# Antibody variants against Barrier-to-autointegration factor

The target is Barrier-to-autointegration factor from Drosophila melanogaster.

Target sequence: MSGTSQKHRNFVAEPMGNKSVTELAGIGETLGGRLKDAGFDMAYTVLGQYLVLKKDEELFKDWMKEVCHASSKQASDCYNCLNDWCEEFL

Starting Fv, numbered sequentially along each chain: VH: EVQLVQSGAEVKKPGSSVKVSCKASGYTFTAGWMHWVRQAPGQGLEWIGEIGTGSGFTNYNQKFKDRATLTVDKSTSTAYMELSSLRSEDTAVYYCARPDFVFFPGGRSLIWGQGTLVTVSS VL: DIQMTQSPSSVSASVGDRVTITCKASQGIGNRLAWYQQKPGKSPKLLIYAAHYLASGVPSRFSDSGSGTDFTLTISSLQPEDFATYFCQQNEDDPRTFGGGTKVEIK

Backbone model:
């Protein structure tokens, strides 16, 4: 795997609280807008979907492609960000 | 119950346009994407494009980008696909389809409209 | 565009038979492969997504194997209601593209 971004490291450094979906690695303004339109406006709503899928990487990435048209890299970055956060705090 | 109900069959002349509607009910229309797919008689399926029903962002199959226009009317929960400069090879059943955006254990589903036959003949 | 090639174009089989249908992508698509069932005069129905996961309400006699470019749909014990045409679809790259279909006929 390539190294983690600063955005990834910032997100996993603390509990997520009420952070916007756009604070997740791989999710900028464009994907964030699409996620918000689908009702996923907070980082914890995306975590909710990740958990409902029992942390299955391929299902989560498939969901991201369907819900917000994420690229494979954007979906992977978001998955890894949530996975690392969960290992630390969940 | 989630439903997608499409407008009725149409007969068109070459060179004209058609606008197919797809009315959604039973869910929050502005959540997610609506896909458009067509199927010529006795043939396989062809993806036309998709539209974010809340955002209005579109993504078209390059084959159709100069002739197809996808729109939504949020006030009536209706998606539209308009195809211009019609040819005989555009004769097909046109479907709208919407994937679920919350996946649960027990699998994913995909909701389709009933299809709209568009016949292009001289 | 990624070309999806299905084979065979049709198959005749008896109730209880094992039926296999293949789908080949012109380039790697990872696990971004779906299978659809379509009965005459009806809308398609999603059977399998992300290569190996059954859609809601789909019986376990349906399965997929493969990854990358080569995929196989298997019906382990054909039932009378499985008479239909089956399509694969890739969603790795736009435009999303479908295979040409395989018609399953019951002898």
């Amino acid at each position: 795997m390539s190294g983690t971004s600063q955005k990834h490291r910032n997100f996993v450094a603390e509990p997520m609280g009420n952070k916007s979906v756009t604070e997740l690695a791989g999710i900028g303004e464009t994907l964030g807008g699409r996620l918000k339109d689908a009702g996923f406006d907070m980082a914890y709503t995306v975590l909710g979907q990740y958990l409902v899928l029992k942390k299955d990487e391929e299902l989560f990435k498939d969901w991201m492609k369907e819900v917000c048209h994420a690229s494979s890299k954007q979906a992977s970055d978001c998955y890894n960000c949530l996975n690392d956060w969960c290992e630390e705090f969940l | 119950e989630v439903q997608l109900v499409q407008s009725g069959a149409e007969v068109k002349k070459p060179g004209s346009s058609v606008k197919v509607s797809c009315k959604a009910s039973g869910y929050t229309f502005t959540a997610g994407w609506m896909h458009w797919v067509r199927q010529a008689p006795g043939q396989g399926l062809e993806w036309i494009g998709e539209i974010g029903t809340g955002s209005g962002f579109t993504n078209y199959n390059q084959k159709f980008k100069d002739r197809a226009t996808l729109t939504v009317d949020k006030s009536t929960s209706t998606a539209y696909m308009e195809l211009s400069s019609l040819r005989s090879e555009d004769t097909a059943v046109y479907y709208c389809a919407r994937p679920d955006f919350v996946f649960f254990p027990g699998g994913r589903s995909l909701i389709w409209g009933q299809g709209t036959l568009v016949t292009v003949s001289s | 565009d990624i070309q999806m090639t299905q084979s065979p174009s049709s198959v005749s089989a008896s109730v209880g038979d094992r039926v296999t249908i293949t789908c080949k992508a012109s380039q790697g698509i990872g696990n971004r492969l779906a299978w659809y069932q379509q009965k005459p005069g009806k809308s398609p129905k999603l059977l399998i997504y992300a290569a190996h996961y059954l859609a809601s309400g789909v019986p376990s006699r349906f399965s997929d194997s493969g990854s990358g470019t080569d995929f196989t749909l298997t019906i382990s014990s054909l039932q009378p209601e499985d008479f239909a045409t089956y399509f694969c679809q890739q969603n790795e790259d736009d435009p999303r593209t479908f295979g040409g279909g395989t018609k399953v006929e019951i002898k």

All structures and binding effects described here are computed predictions, not experimental measurements.

## The VH loops and their VL neighbours

Design 1 makes the swaps VH P105F/R108A. The proline rests on target V52, and the arginine forms salt bridges with target D62 and E66. With these swaps, the antibody is predicted to bind far worse than the start. No reliable pose emerges. Lost charge pairing or a reshaped CDR-H3 could be responsible.

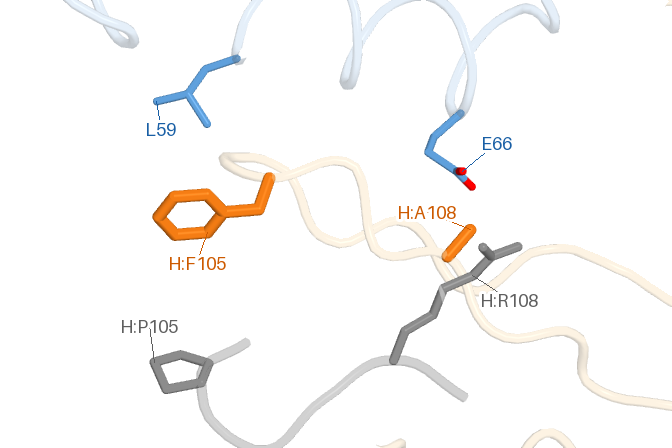
VH P105F/R108A near target L59 and E66, with the old binder laid onto the new pose, old side chains gray, new ones orange and target residues blue. Dashes in these pictures mark polar contacts in a single prediction; some don't hold up in repeat predictions, and the text doesn't count them.

Design 2 applies VH G54Y to the start, replacing a glycine that grazes target D37. Following this swap, the target is expected to be bound less well. The complex is too uncertain for contacts to explain why.

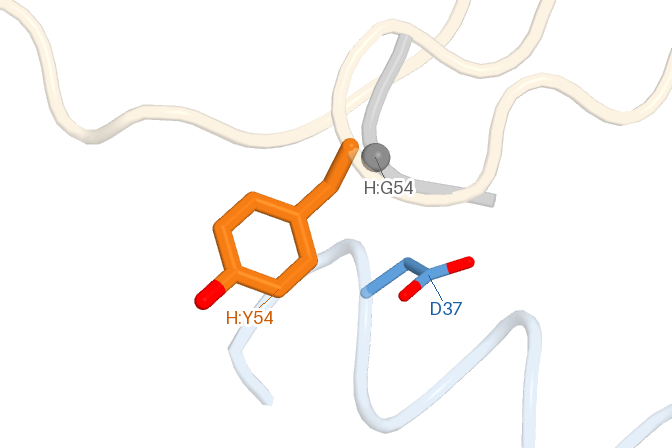
VH G54Y beside target D37.

Design 3 introduces VH A31G/F101L. The alanine lies against target A38, while the phenylalanine contacts target V67 and makes a backbone hydrogen bond to target W63. Predicted binding is better than that of the start, and both swaps are carried forward. VH L101 keeps the backbone bond, VH G31 only brushes target D37 and A38, and VH R108 loses its bridge to target E66. These contacts do not account for the gain, and neither swap can be credited alone.

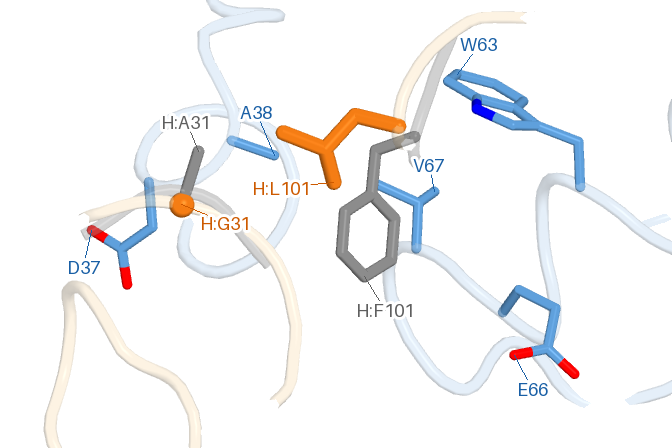
VH A31G/F101L with target D37, A38, W63, E66 and V67.

Design 4 tests VH G31N/E50L. The glycine skims target D37 and A38, and the glutamate hydrogen-bonds to target H69. If both are replaced, the antibody is predicted to bind worse than the best design so far. VH N31 meets target A38, VH L50 touches target H69 without a hydrogen bond, and VH W33 shifts its packing from that histidine to target A38, V67 and C68. Depriving the histidine of a polar partner is a plausible cause.

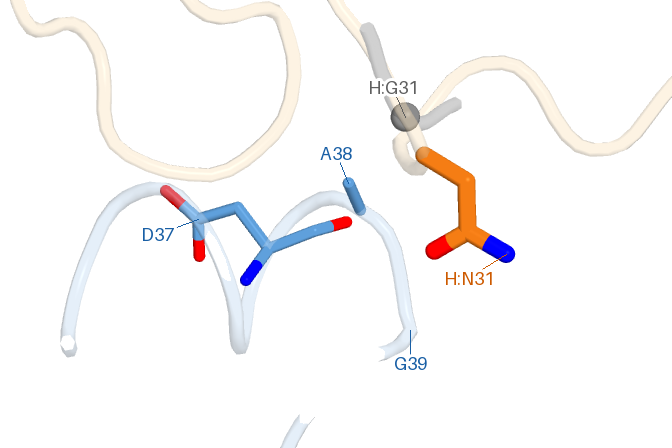
VH G31N beside target D37, A38 and G39.

Design 5 combines VH P105L with VL Y53R. The proline lightly touches target V52 and L53, while the tyrosine lies against target D56 and L59 and hydrogen-bonds to the aspartate. After these swaps, the target is expected to be bound far less well than by design 3. The model gives no dependable pose. Both designs that replace VH P105 fare badly, suggesting that its rigid ring shapes the loop, but each also changes another contact residue.

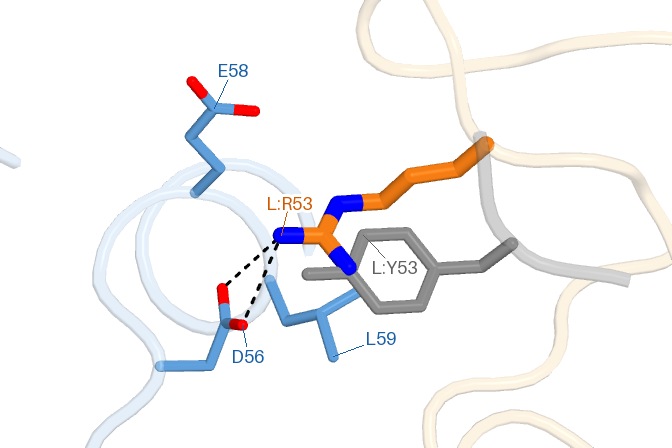
VL Y53R near target D56, E58 and L59.

Design 6 pairs VH F103L with VL A50K. The phenylalanine sits against target L53 and W63, with a backbone hydrogen bond to target Q49, and the alanine contacts target D62. Computed binding is far worse than that of the best design so far, and the antibody cannot be placed with confidence. Lysine may be too long for the alanine's space despite the nearby negative charge, although this pair does not separate the swaps.

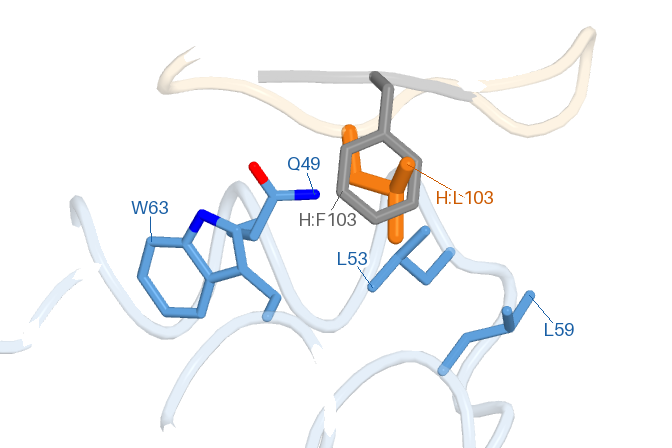
VH F103L among target Q49, L53, L59 and W63.

## CDR-H2 and the target helix carrying R34 and D37

Design 7 makes the single swap VH F57E, where the phenylalanine has only marginal contact with target R34. With glutamate there, the antibody is predicted to bind far better than design 3, and the swap is kept. VH E57 forms a salt bridge with target R34, and VH R108 regains its bridge to target E66. The gain probably comes from trading an underused ring for a charge that complements the target's arginine.

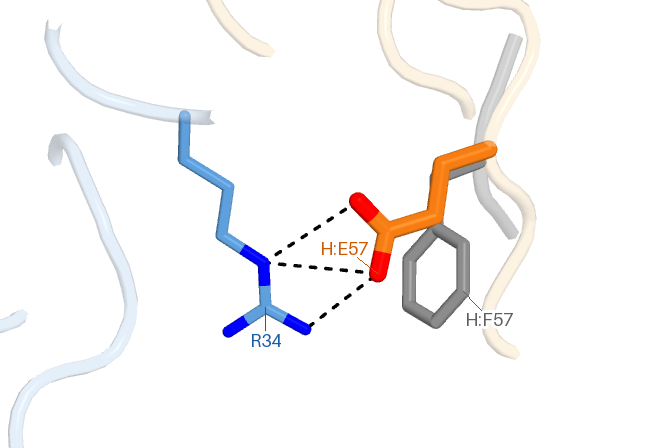
VH F57E beside target R34.

Design 8 returns to VH G54Y in this new background, where the glycine still grazes target D37. Following the swap, the target is expected to be bound about as well as by design 7, which remains the best design so far. The tyrosine settles against target D37, but VH F104 leaves target V52, VH R108 loses its bridge to target E66, and VL E92 loses its backbone bond to target K65. Gains and losses may cancel. The contrast with design 2 suggests that this swap's effect depends on its surroundings.

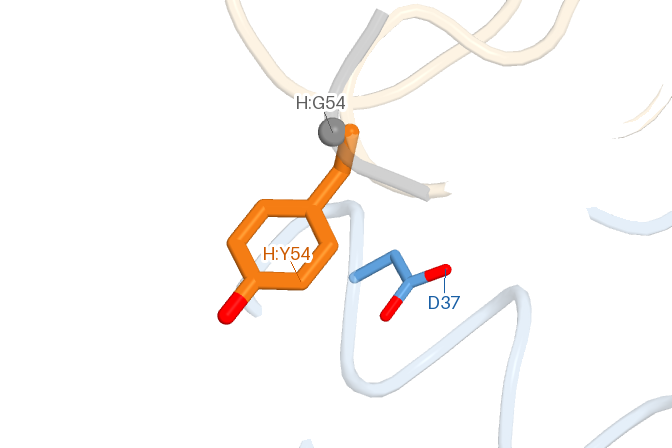
VH G54Y next to target D37.

Design 9 tries VH G54Y/V102I. The glycine just reaches target D37, and the valine skims target F40, Q49 and W63. Modelled binding is on par with that of design 7, so neither swap is retained. The tyrosine again contacts target D37, while the isoleucine stays as loosely engaged as the valine, apparently gaining little from its extra carbon.

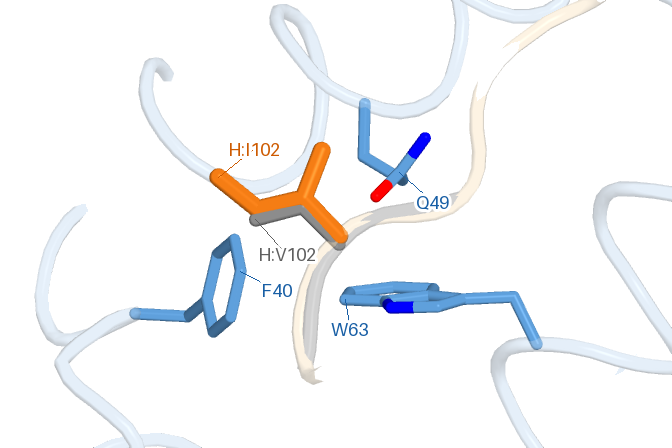
VH V102I near target F40, Q49 and W63.

## CDR-L3 and the VH loops

Design 10 joins VH F103L to VL E92H. The phenylalanine contacts target L53, D62, W63 and E66, and the glutamate makes a backbone hydrogen bond to target K65. With both swaps, the antibody is predicted to bind about equally well, leaving design 7 in place. VH L103 fits against target L53, L59 and W63. Backbone bonds to target Q49 and K65 persist, although some contacts elsewhere lapse. Leucine thus seems adequate for this hydrophobic patch, which points to VL A50K as the likelier problem in design 6.

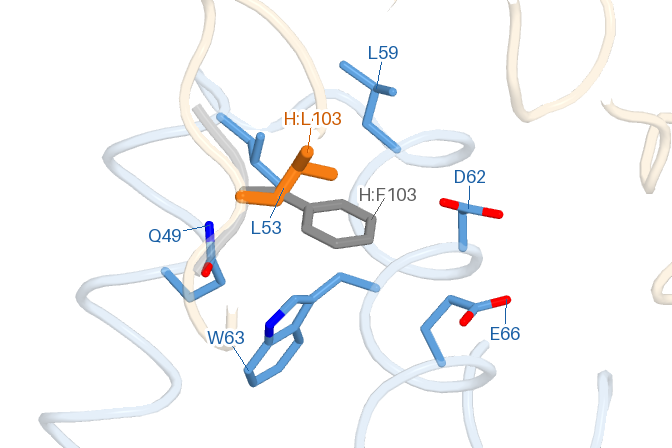
VH F103L with target Q49, L53, L59, D62, W63 and E66.

Design 11 combines VH F104L with VL N91K. The phenylalanine rests on target V52, and the asparagine hydrogen-bonds to target E66. After these swaps, the target is expected to be bound slightly better than by design 7, and both are carried forward. VL K91 forms a salt bridge with target E66, while VH L104 only brushes target V52. The bridge from VH R108 to target D62 and the backbone bond from VL E92 to target K65 disappear. The new charge pair may narrowly outweigh these losses, though its contribution is not isolated.

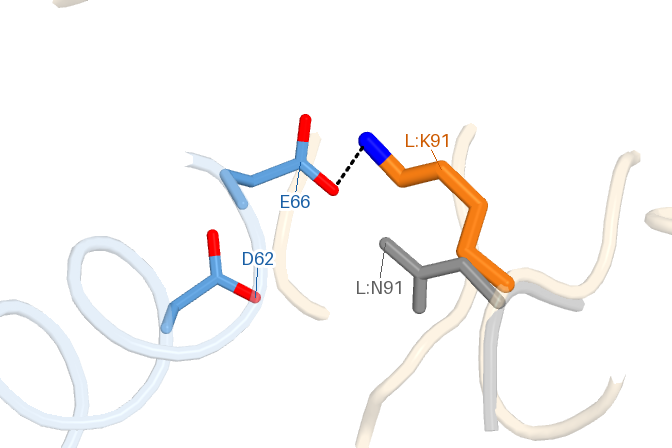
VL N91K near target D62 and E66.

Design 12 pairs VH G54Y with VL D94F. The glycine grazes target D37, and the aspartate has no lasting target contact. Predicted binding is slightly better than that of design 11, and both swaps are kept. VH Y54 lies against target D37 and VL F94 against target H69, while VL R96 loses its bridge to target E66. Added aromatic packing probably helps. Since the tyrosine brings no gain in earlier designs, the phenylalanine may matter more, but it is not tested alone.

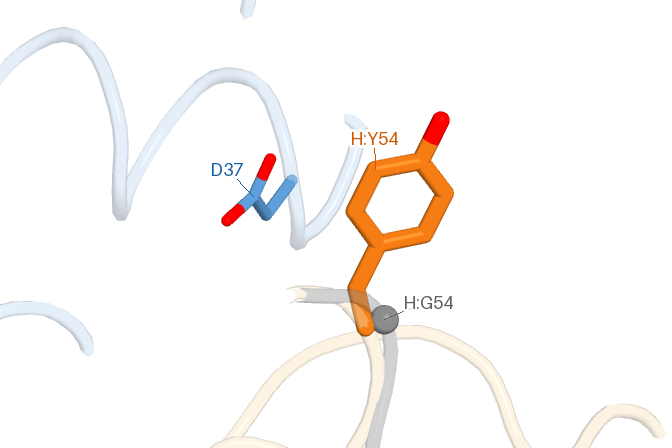
VH G54Y alongside target D37.

Design 13 makes VH F103Y and VL F94L. The VH ring contacts target L53, D62, W63 and E66, and the VL ring contacts target H69. If these swaps are made, the antibody is predicted to bind about as well as design 12, which stays the best design so far. VH Y103 adds a hydrogen bond to target D62, but VL L94 makes no stable contact and VH W33 loses its hydrogen bond to target H69. The new bond may offset a looser fit around the histidine.

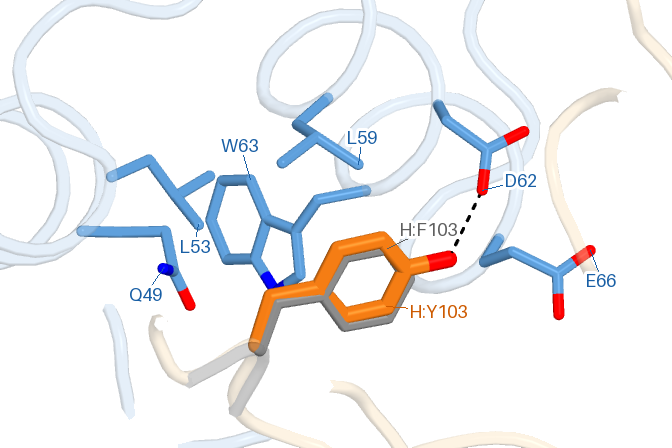
VH F103Y among target Q49, L53, L59, D62, W63 and E66.

## The VH surface facing target D37, F40 and H69

Design 14 tests VH Y54V/V102I. The tyrosine rests on target D37, and the valine lightly touches target F40, Q49 and W63. Following the swaps, the target is expected to be bound about as well as by design 12, and neither is adopted. Both new residues reproduce the old contacts, suggesting that VH position 54 does not need an aromatic ring.

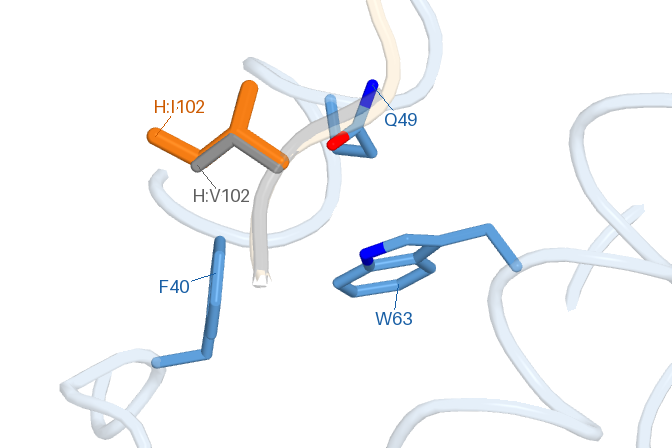
VH V102I beside target F40, Q49 and W63.

Design 15 makes VH W33Q. The tryptophan lies against target R34 and H69, and hydrogen-bonds to that histidine and to the backbone of target V67. Computed binding is far worse than that of the best design so far. The glutamine keeps only packing with target H69, which VH E50 and VL F94 both lose. The broad, rigid indole probably organizes this region in a way that a flexible amide cannot, and contacts gained elsewhere do not compensate.

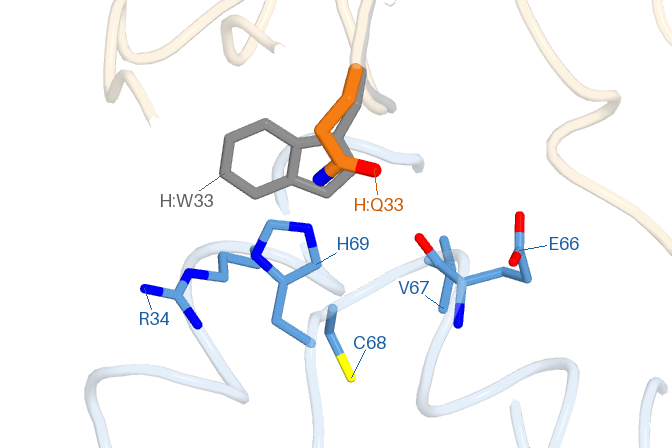
VH W33Q with target R34, E66, V67, C68 and H69.

## The whole interface

Design 12 ranks best overall and is predicted to bind far better than the start. It carries VH A31G/G54Y/F57E/F101L/F104L and VL N91K/D94F.

Its sequence: VH: EVQLVQSGAEVKKPGSSVKVSCKASGYTFTGGWMHWVRQAPGQGLEWIGEIGTYSGETNYNQKFKDRATLTVDKSTSTAYMELSSLRSEDTAVYYCARPDLVFLPGGRSLIWGQGTLVTVSS VL: DIQMTQSPSSVSASVGDRVTITCKASQGIGNRLAWYQQKPGKSPKLLIYAAHYLASGVPSRFSDSGSGTDFTLTISSLQPEDFATYFCQQKEDFPRTFGGGTKVEIK

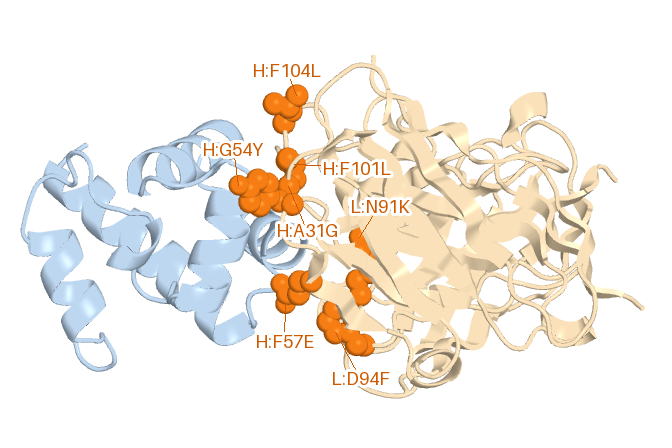
The final complex, with the target pale blue, the binder pale orange and side chains that differ from the start as orange spheres.

The predictions favor a binder that combines hydrophobic packing with well-placed charges. The clearest evidence, from single swaps, supports tryptophan at VH 33 against target R34 and H69, and glutamate at VH 57 opposite target R34. Paired swaps suggest that target H69 also suits a hydrogen-bonding partner at VH 50 and, more weakly, an aromatic ring at VL 94.

Target L53 and W63 call for a sizeable hydrophobic side chain at VH 103, where phenylalanine, leucine and tyrosine all appear workable. The acidic patch at target D62 and E66 favors positive partners, supplied by VH R108, VL R32 and VL K91. VH positions 54 and 102 appear tolerant once VH E57 is present.

The predictions argue most directly against giving up VH W33. They also caution against replacing VH E50, VH P105, VH R108 or VL Y53, and against a long, charged side chain at VL 50, although each of these warnings rests on combined swaps.